Student: The target is the bacillithiol system redox-active protein YtxJ from Cytophagales: MFKNLFGSGSEKKSTKSIPWETLQTAAQFGELISSSQKQPVLIFKHSTRCAVSVSVLARLEQSWEAEEMKGIKPYFLDLIRFREVSDLVAEKLKILHESPQVILVLNGEAFYEDSHYGILYEEIKAALANA

The starting minibinder is: QPRRRRRRARAGNATIEERIEDKYYNYLQLAAALRPQYEAGLLSDEDKRNLTTAVRFLLFYYINDPNYKQLKEFKDKVFSQ

The two are predicted to dock like this:
Amino acid sequence: MFKNLFGSGSEKKSTKSIPWETLQTAAQFGELISSSQKQPVLIFKHSTRCAVSVSVLARLEQSWEAEEMKGIKPYFLDLIRFREVSDLVAEKLKILHESPQVILVLNGEAFYEDSHYGILYEEIKAALANA
Amino acid sequence: QPRRRRRRARAGNATIEERIEDKYYNYLQLAAALRPQYEAGLLSDEDKRNLTTAVRFLLFYYINDPNYKQLKEFKDKVFSQ
């Protein structure tokens, strides 16, 4: 959880935190692709420079049901700080870059993508069920 | 905020028309959200890129949209140099 992203000093304990893996290097992207051979992987591309990205991430985290998502591996990519990795993701998965963006990967291939206000927990869940 | 546009995906894949409609509303909402920053001259490079994608989609695929002239004016204002 990125507490400073919201600028609040709130003490609230979250019980619905997404167990993010970090995606910051090409090596980590290689690990992500390997993991996708065994289970679906979710990539969330976040931008600290995109007004919509903060609210969309918050909505996704508020909607997240950990039990329903046990079988997937979620990765977090700060696309401003790690632009080269963001470019690599777009290139290798053949997904036009948008910010924010969610991409689902299985067997090294993207099978679902959405962006901005289309990033919705129930749509991600439905896409996983159809994979 | 309507949420009914994607129910077909559960019985099978969404039709091309349903996917286009969902993108239309998504991009329209994005453009509205970025408008205050655009008018203030404060769009980041990343949000300029996002807005360009949205406006291009809206103009290209919805030319018969009653808002076409307004969308074209908006695009010209945002992306003219």
């Amino acid at each position: 959880m990125f507490k400073n992203l919201f600028g609040s000093g709130s003490e609230k304990k979250s019980t619905k935190s997404i167990p993010w893996e970090t995606l910051q290097t090409a090596a980590q992207f290689g690990e992500l692709i390997s993991s996708s051979q065994k289970q679906p992987v979710l990539i969330f591309k976040h931008s600290t420079r995109c007004a919509v990205s903060v609210s969309v991430l918050a909505r996704l985290e508020q909607s997240w049901e950990a039990e329903e998502m046990k079988g997937i591996k979620p990765y977090f990519l700060d696309l401003i700080r790690f632009r080269e990795v963001s470019d690599l993701v777009a290139e290798k998965l053949k997904i036009l870059h948008e910010s924010p963006q969610v991409i689902l990967v299985l067997n090294g291939e993207a099978f679902y993508e959405d962006s901005h206000y289309g990033i919705l927990y129930e749509e991600i869940k439905a896409a996983l069920a159809n994979a | 905020q309507p949420r009914r546009r994607r129910r077909r995906a559960r019985a099978g894949n969404a039709t091309i028309e349903e996917r286009i409609e969902d993108k239309y509303y998504n991009y329209l909402q994005l453009a509205a959200a970025l408008r205050p920053q655009y008018e203030a001259g404060l769009l980041s490079d990343e949000d300029k890129r996002n807005l360009t994608t949205a406006v291009r989609f809206l103009l290209f695929y919805y030319i018969n949209d009653p808002n076409y002239k307004q969308l074209k004016e908006f695009k010209d204002k945002v992306f003219s140099q």

Tutor: All structures and binding outcomes here are computed, not measured.

Student: What does Asn26Thr/Glu46Leu do to the binder?

Tutor: It is predicted to bind far worse, with no reliable pose. In the starting design, Asn26 hydrogen-bonds to the target backbone at Ser115 and Tyr117. Binder Glu46 forms a salt bridge with target Arg83 and a hydrogen bond with His97. Threonine is shorter than asparagine and leucine has no polar group, so either edit could be responsible.

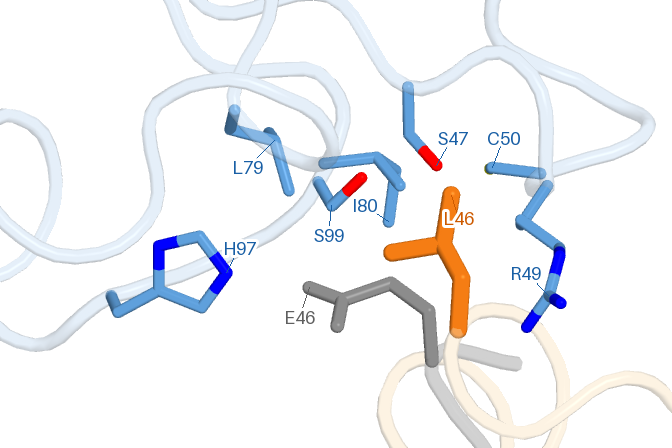
Glu46Leu overlaid on the earlier pose, with the old side chain gray, the new one orange, and target residues including Leu79, His97 and Ser99 blue. Each close-up shows one of several predicted models, with close polar atoms joined by dashes; a bond that most other predictions lack is treated as absent in the text.

Student: And Asn26Gln/Ala33Val, both in the first helix?

Tutor: Predicted affinity decreases sharply, and the binder's placement becomes uncertain. Glutamine keeps the amide but may carry it too far for the backbone bonds. Valine also adds bulk where binder Ala33 rests against target Tyr117.

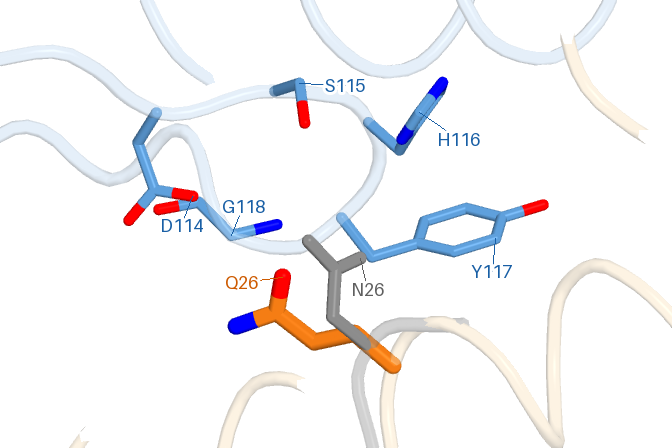
Asn26Gln with target residues Asp114 through Gly118.

Student: How about Leu30Phe/Gln37His?

Tutor: Predicted binding is about the same. Binder Leu30 lies against target Val52, His116 and Tyr117, and phenylalanine keeps Val52 and His116, so another hydrophobic shape seems to fit. Position 37 only grazes target Ala51 either way. Neither edit is kept.

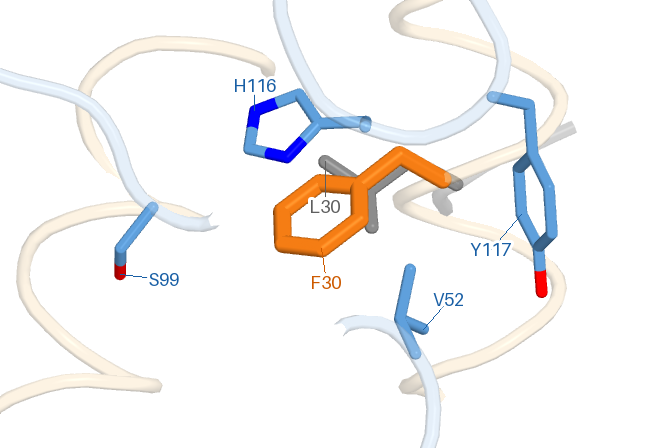
Leu30Phe among target Val52, Ser99, His116 and Tyr117.

Student: What happens with Arg3Tyr/Glu46Gly?

Tutor: This variant is predicted to weaken binding greatly and has no dependable pose. Binder Arg3 has no lasting target contact, so suspicion falls on Glu46. Glycine removes its whole side chain and may loosen the second helix.

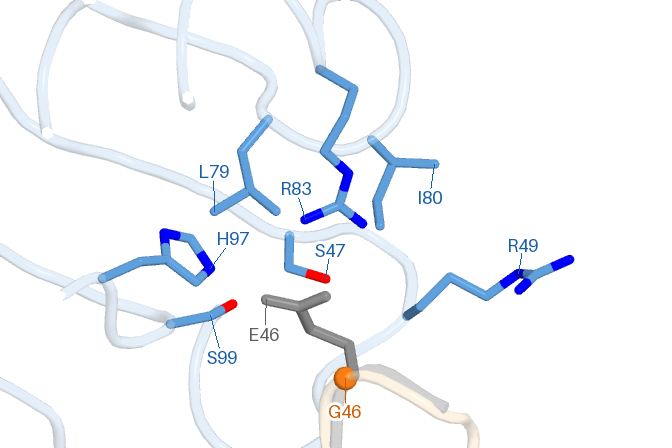
Glu46Gly overlaid on the earlier pose, near target Leu79, Arg83, His97 and Ser99.

Student: What about Asn26Phe/Ala33Ser?

Tutor: It is predicted to bind much worse, again without a trustworthy pose. A phenyl ring cannot make Asn26's hydrogen bonds, and serine puts a polar group against target Tyr117. Their effects cannot be separated.

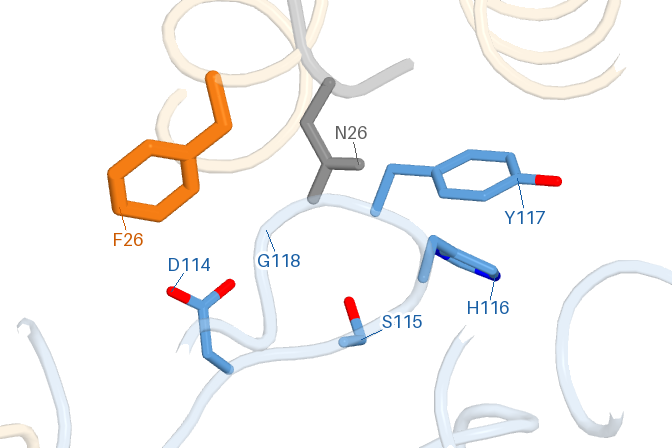
Asn26Phe beside target Ser115, His116, Tyr117 and Gly118.

Student: And Asn13Lys/Thr53Val?

Tutor: Predicted affinity increases, making this the best design so far. In the second helix, Thr53 only brushes target Glu98, whereas Val53 nestles against Leu96 and Glu98. Replacing a hydroxyl with a methyl plausibly suits the neighboring leucine. Binder loop residue 13 goes from no stable contact to grazing target Asn130, and binder Glu46 and Asn50 gain hydrogen bonds to target Ser99. Either edit may contribute, and both carry forward.

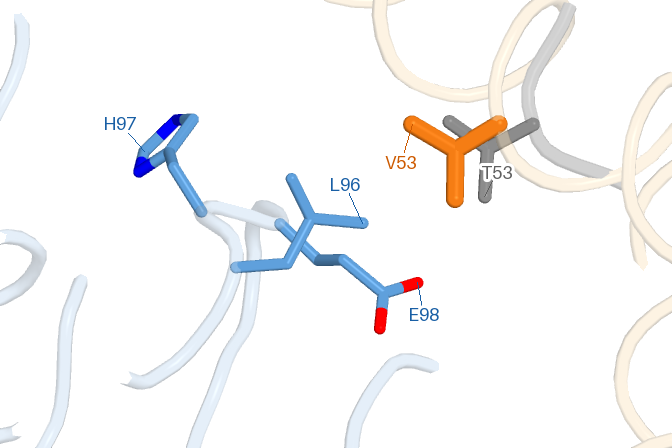
Thr53Val beside target Leu96, His97 and Glu98.

Student: What does Arg10Ser/Leu59Lys do on top of that?

Tutor: It is predicted to strengthen binding and becomes the best design so far, with both edits kept. The contacts do not explain why. Binder loop residue 10 loses a faint touch on target Asn130, position 59 in the second helix has no regular contact either way, and Asn50 gives up its added bond to target Ser99.

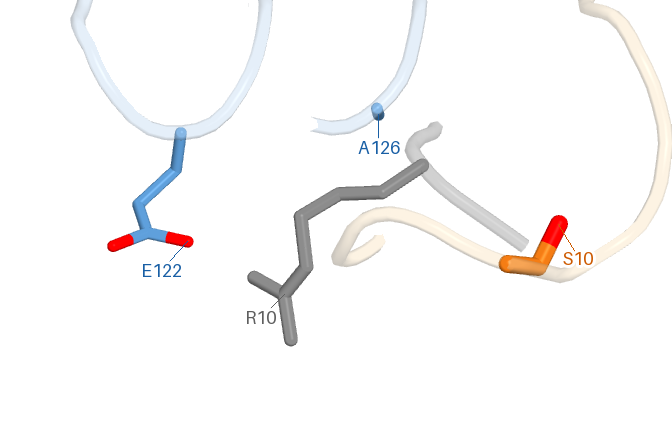
Arg10Ser with target Glu122 and Ala126.

Student: How does Ala11Leu/Arg19Val compare?

Tutor: It is predicted to bind worse than the best design so far. In the first helix, Arg19 forms a salt bridge with target Asp114 and a hydrogen bond to the backbone of Glu113. Short, uncharged valine makes neither, which probably matters more than position 11 losing its light touch on target Asn130.

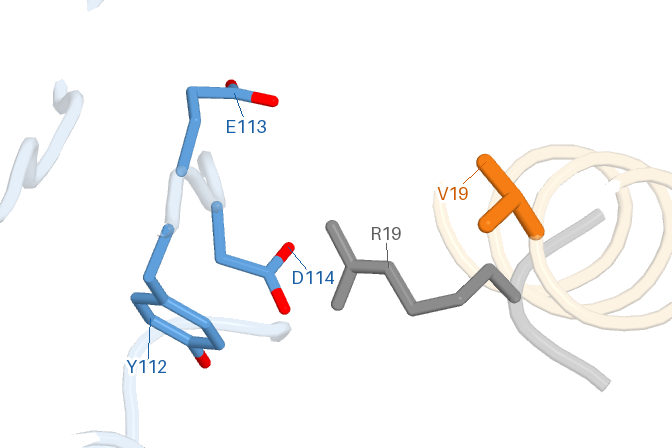
Arg19Val near target Tyr112, Glu113 and Asp114.

Student: What about Glu46Gln/Asp47Glu?

Tutor: Predicted affinity decreases steeply. Binder Glu46 sits against target Leu79 and bonds to Arg83, His97 and Ser99, while Asp47 grazes target Cys50. Neither replacement holds a contact. Glutamine has nearly glutamate's shape, which suggests the charge matters, although the second edit clouds that inference.

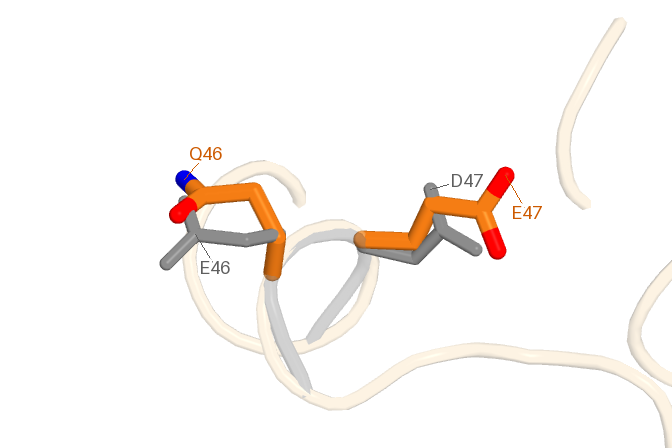
Glu46Gln/Asp47Glu with the old binder overlaid on the new pose and no target residue near enough to draw.

Student: And Lys13Asn/Tyr27Lys?

Tutor: Predicted affinity is essentially unchanged, so neither edit is kept. Binder Tyr27 hydrogen-bonds to target Glu98 and leans on it and His116. Lysine makes a salt bridge to Glu98 instead, perhaps an even trade. Restoring Asn13 loosens the contact with target Asn130.

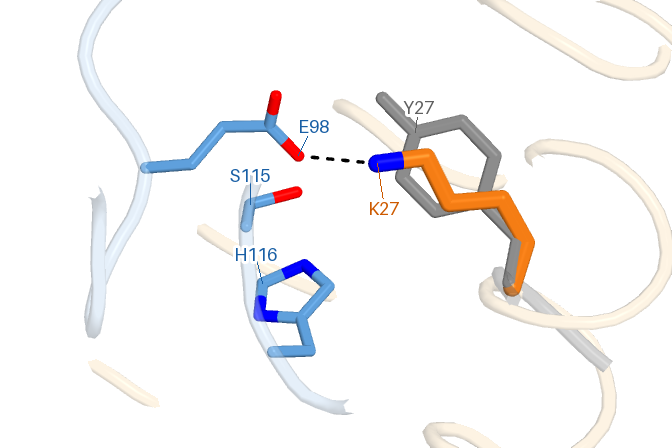
Tyr27Lys with target Glu98, Ser115 and His116.

Student: What comes of Ala11Arg/Glu39Lys?

Tutor: Predicted binding stays about level. Position 11 loses its marginal contact with target Asn130, and position 39 has no lasting partner before or after. Binder Arg8 gains a salt bridge to target Glu123, with no evident net benefit. The best design so far stands.

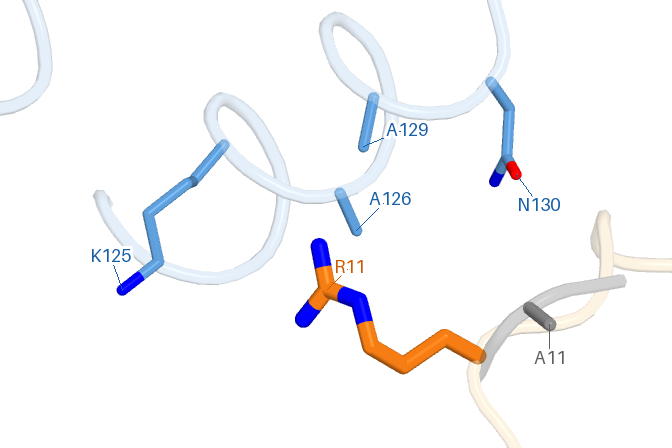
Ala11Arg near target Lys125, Ala126, Ala129 and Asn130.

Student: How about Asn26Val/Leu30Tyr?

Tutor: The variant is predicted to bind far worse and cannot be placed reliably. Binder Asn26 now bonds to the target backbone at Ser115, Tyr117 and Gly118, which valine's side chain cannot do. Phenylalanine was tolerated at position 30 earlier, so Val26 is the likelier cause, though tyrosine's hydroxyl could also sit poorly by target His116.

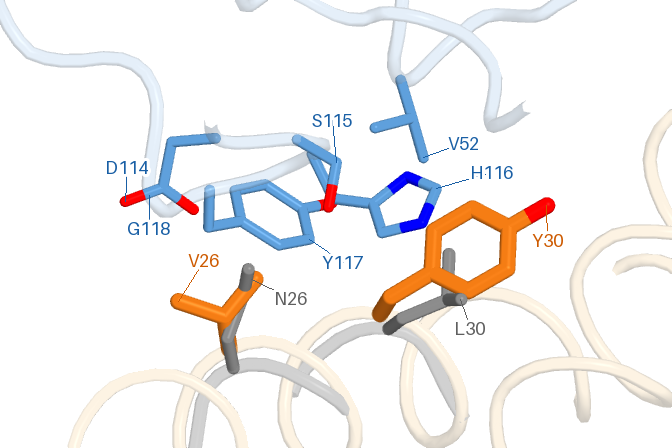
Asn26Val/Leu30Tyr overlaid on the earlier pose, with target Val52 and Asp114 through Gly118.

Student: And Arg19Gln/Glu46Ile?

Tutor: These edits are predicted to weaken binding severely, leaving no credible pose. Together they remove the charges that pair with target Asp114 and Arg83, and isoleucine cannot hydrogen-bond to target His97 or Ser99.

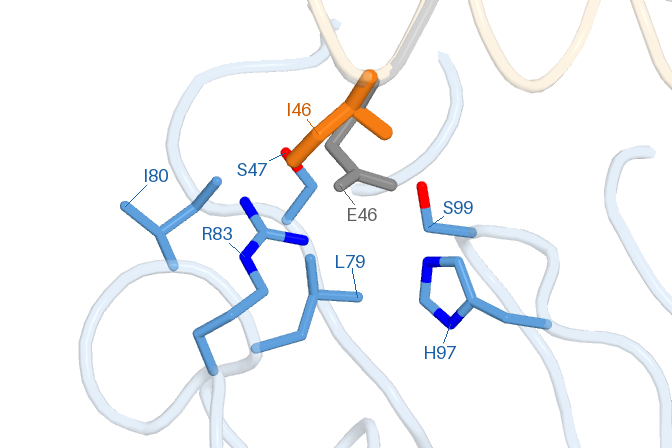
Glu46Ile overlaid on the earlier pose, near target Leu79, Arg83, His97 and Ser99.

Student: What does Gly12Leu/Asn50His do?

Tutor: Predicted affinity decreases greatly, and no clear pose emerges. In the second helix, Asn50 bonds to the backbone of target Ser99 and rests on His116, a space where a ring may not fit. Binder Gly12 only skims target Asn130, but leucine could restrict its loop.

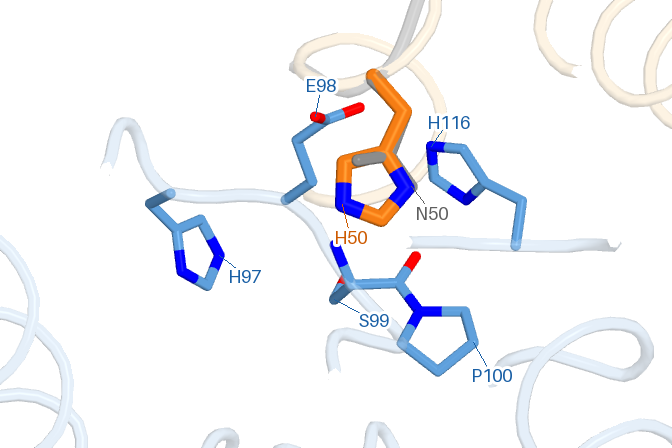
Asn50His overlaid on the earlier pose, among target His97 through Pro100 and His116.

Student: What about Lys13Leu/Asn26Asp?

Tutor: It is predicted to bind much worse. Asp26 bonds to target His116 and the Tyr117 backbone but loses Ser115 and Gly118. Aspartate matches asparagine's size, yet its charged side chain cannot donate hydrogen bonds, a plausible explanation. Binder Leu13 also contacts target Asn130 more loosely, and Glu46 loses its bond to target Ser99.

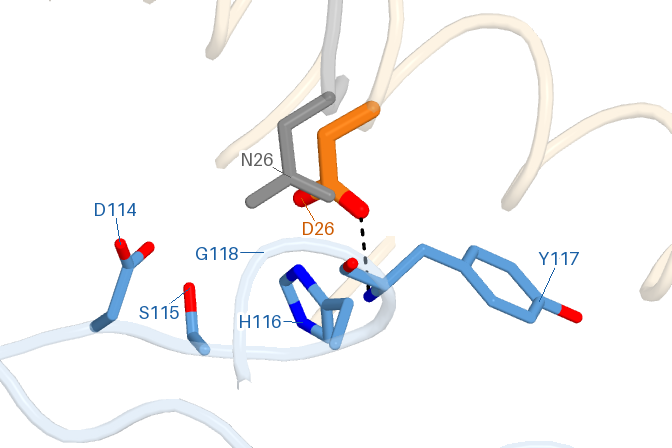
Asn26Asp beside target Ser115, His116, Tyr117 and Gly118.

Student: And Arg19Lys/Asn26His?

Tutor: Binding is predicted to weaken drastically, with the pose unresolved. Lysine keeps the charge but may not span target Glu113 and Asp114 as arginine does. Histidine can hydrogen-bond, but probably not with the geometry of Asn26's amide.

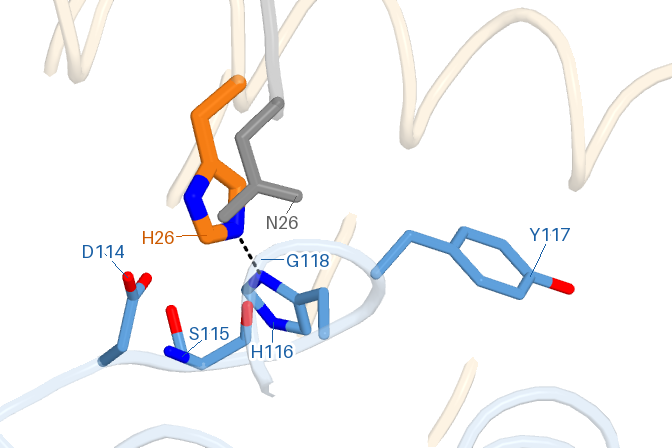
Asn26His with target residues Asp114 through Gly118.

Student: How does Arg19Lys/Leu30Ile fare?

Tutor: It is predicted to bind far worse, with no reliable placement. Isoleucine branches nearer the backbone and may fit poorly where Leu30 meets target His116. Lys19 may also contribute, but it never appears alone, and even the Val19 variant suffers less, so losing arginine's contacts seems an incomplete explanation.

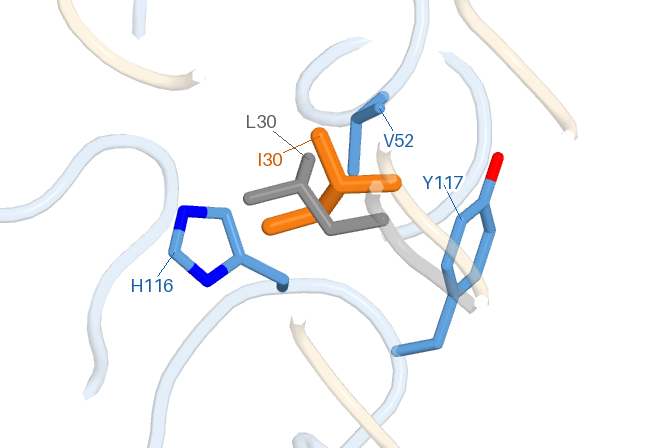
Leu30Ile near target Val52, His116 and Tyr117.

Student: Which design is best overall?

Tutor: The one carrying Arg10Ser/Asn13Lys/Thr53Val/Leu59Lys. It is predicted to bind far better than the start, and its interface is modelled with confidence.

Its sequence is: QPRRRRRRASAGKATIEERIEDKYYNYLQLAAALRPQYEAGLLSDEDKRNLTVAVRFLKFYYINDPNYKQLKEFKDKVFSQ

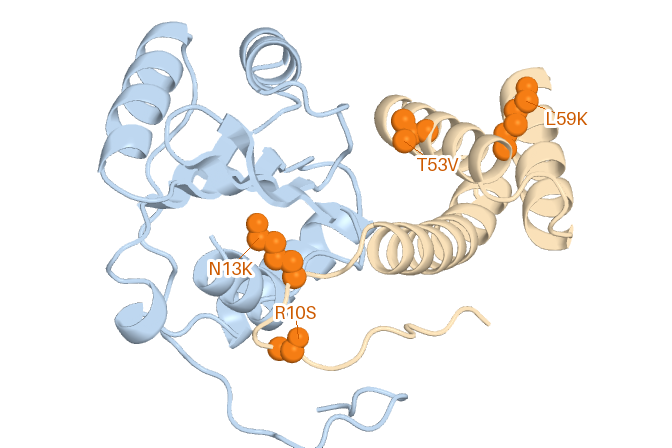
The final complex, with the target pale blue, the binder pale orange, and side chains that differ from the start as orange spheres.

Student: So what does this target want from a binder?

Tutor: The predictions favor precisely fitted polar groups on both helices: Asn26 against the target backbone at Ser115, Tyr117 and Gly118, Glu46 reaching target Arg83, His97 and Ser99, and Asn50 at the Ser99 backbone. They also favor Arg19 by target Glu113 and Asp114, an acidic stretch that binder Lys23 also engages.

Around these, they favor valine at 53 against target Leu96, leucine or phenylalanine at 30 against His116, and small Ala33 against Tyr117. Position 27 appears to accept tyrosine or lysine as a partner for target Glu98.

They argue against replacing Asn26, Glu46 or Arg19, even with close chemical relatives, and against a ring at 50. Since every variant pairs two edits, each of these preferences remains an inference.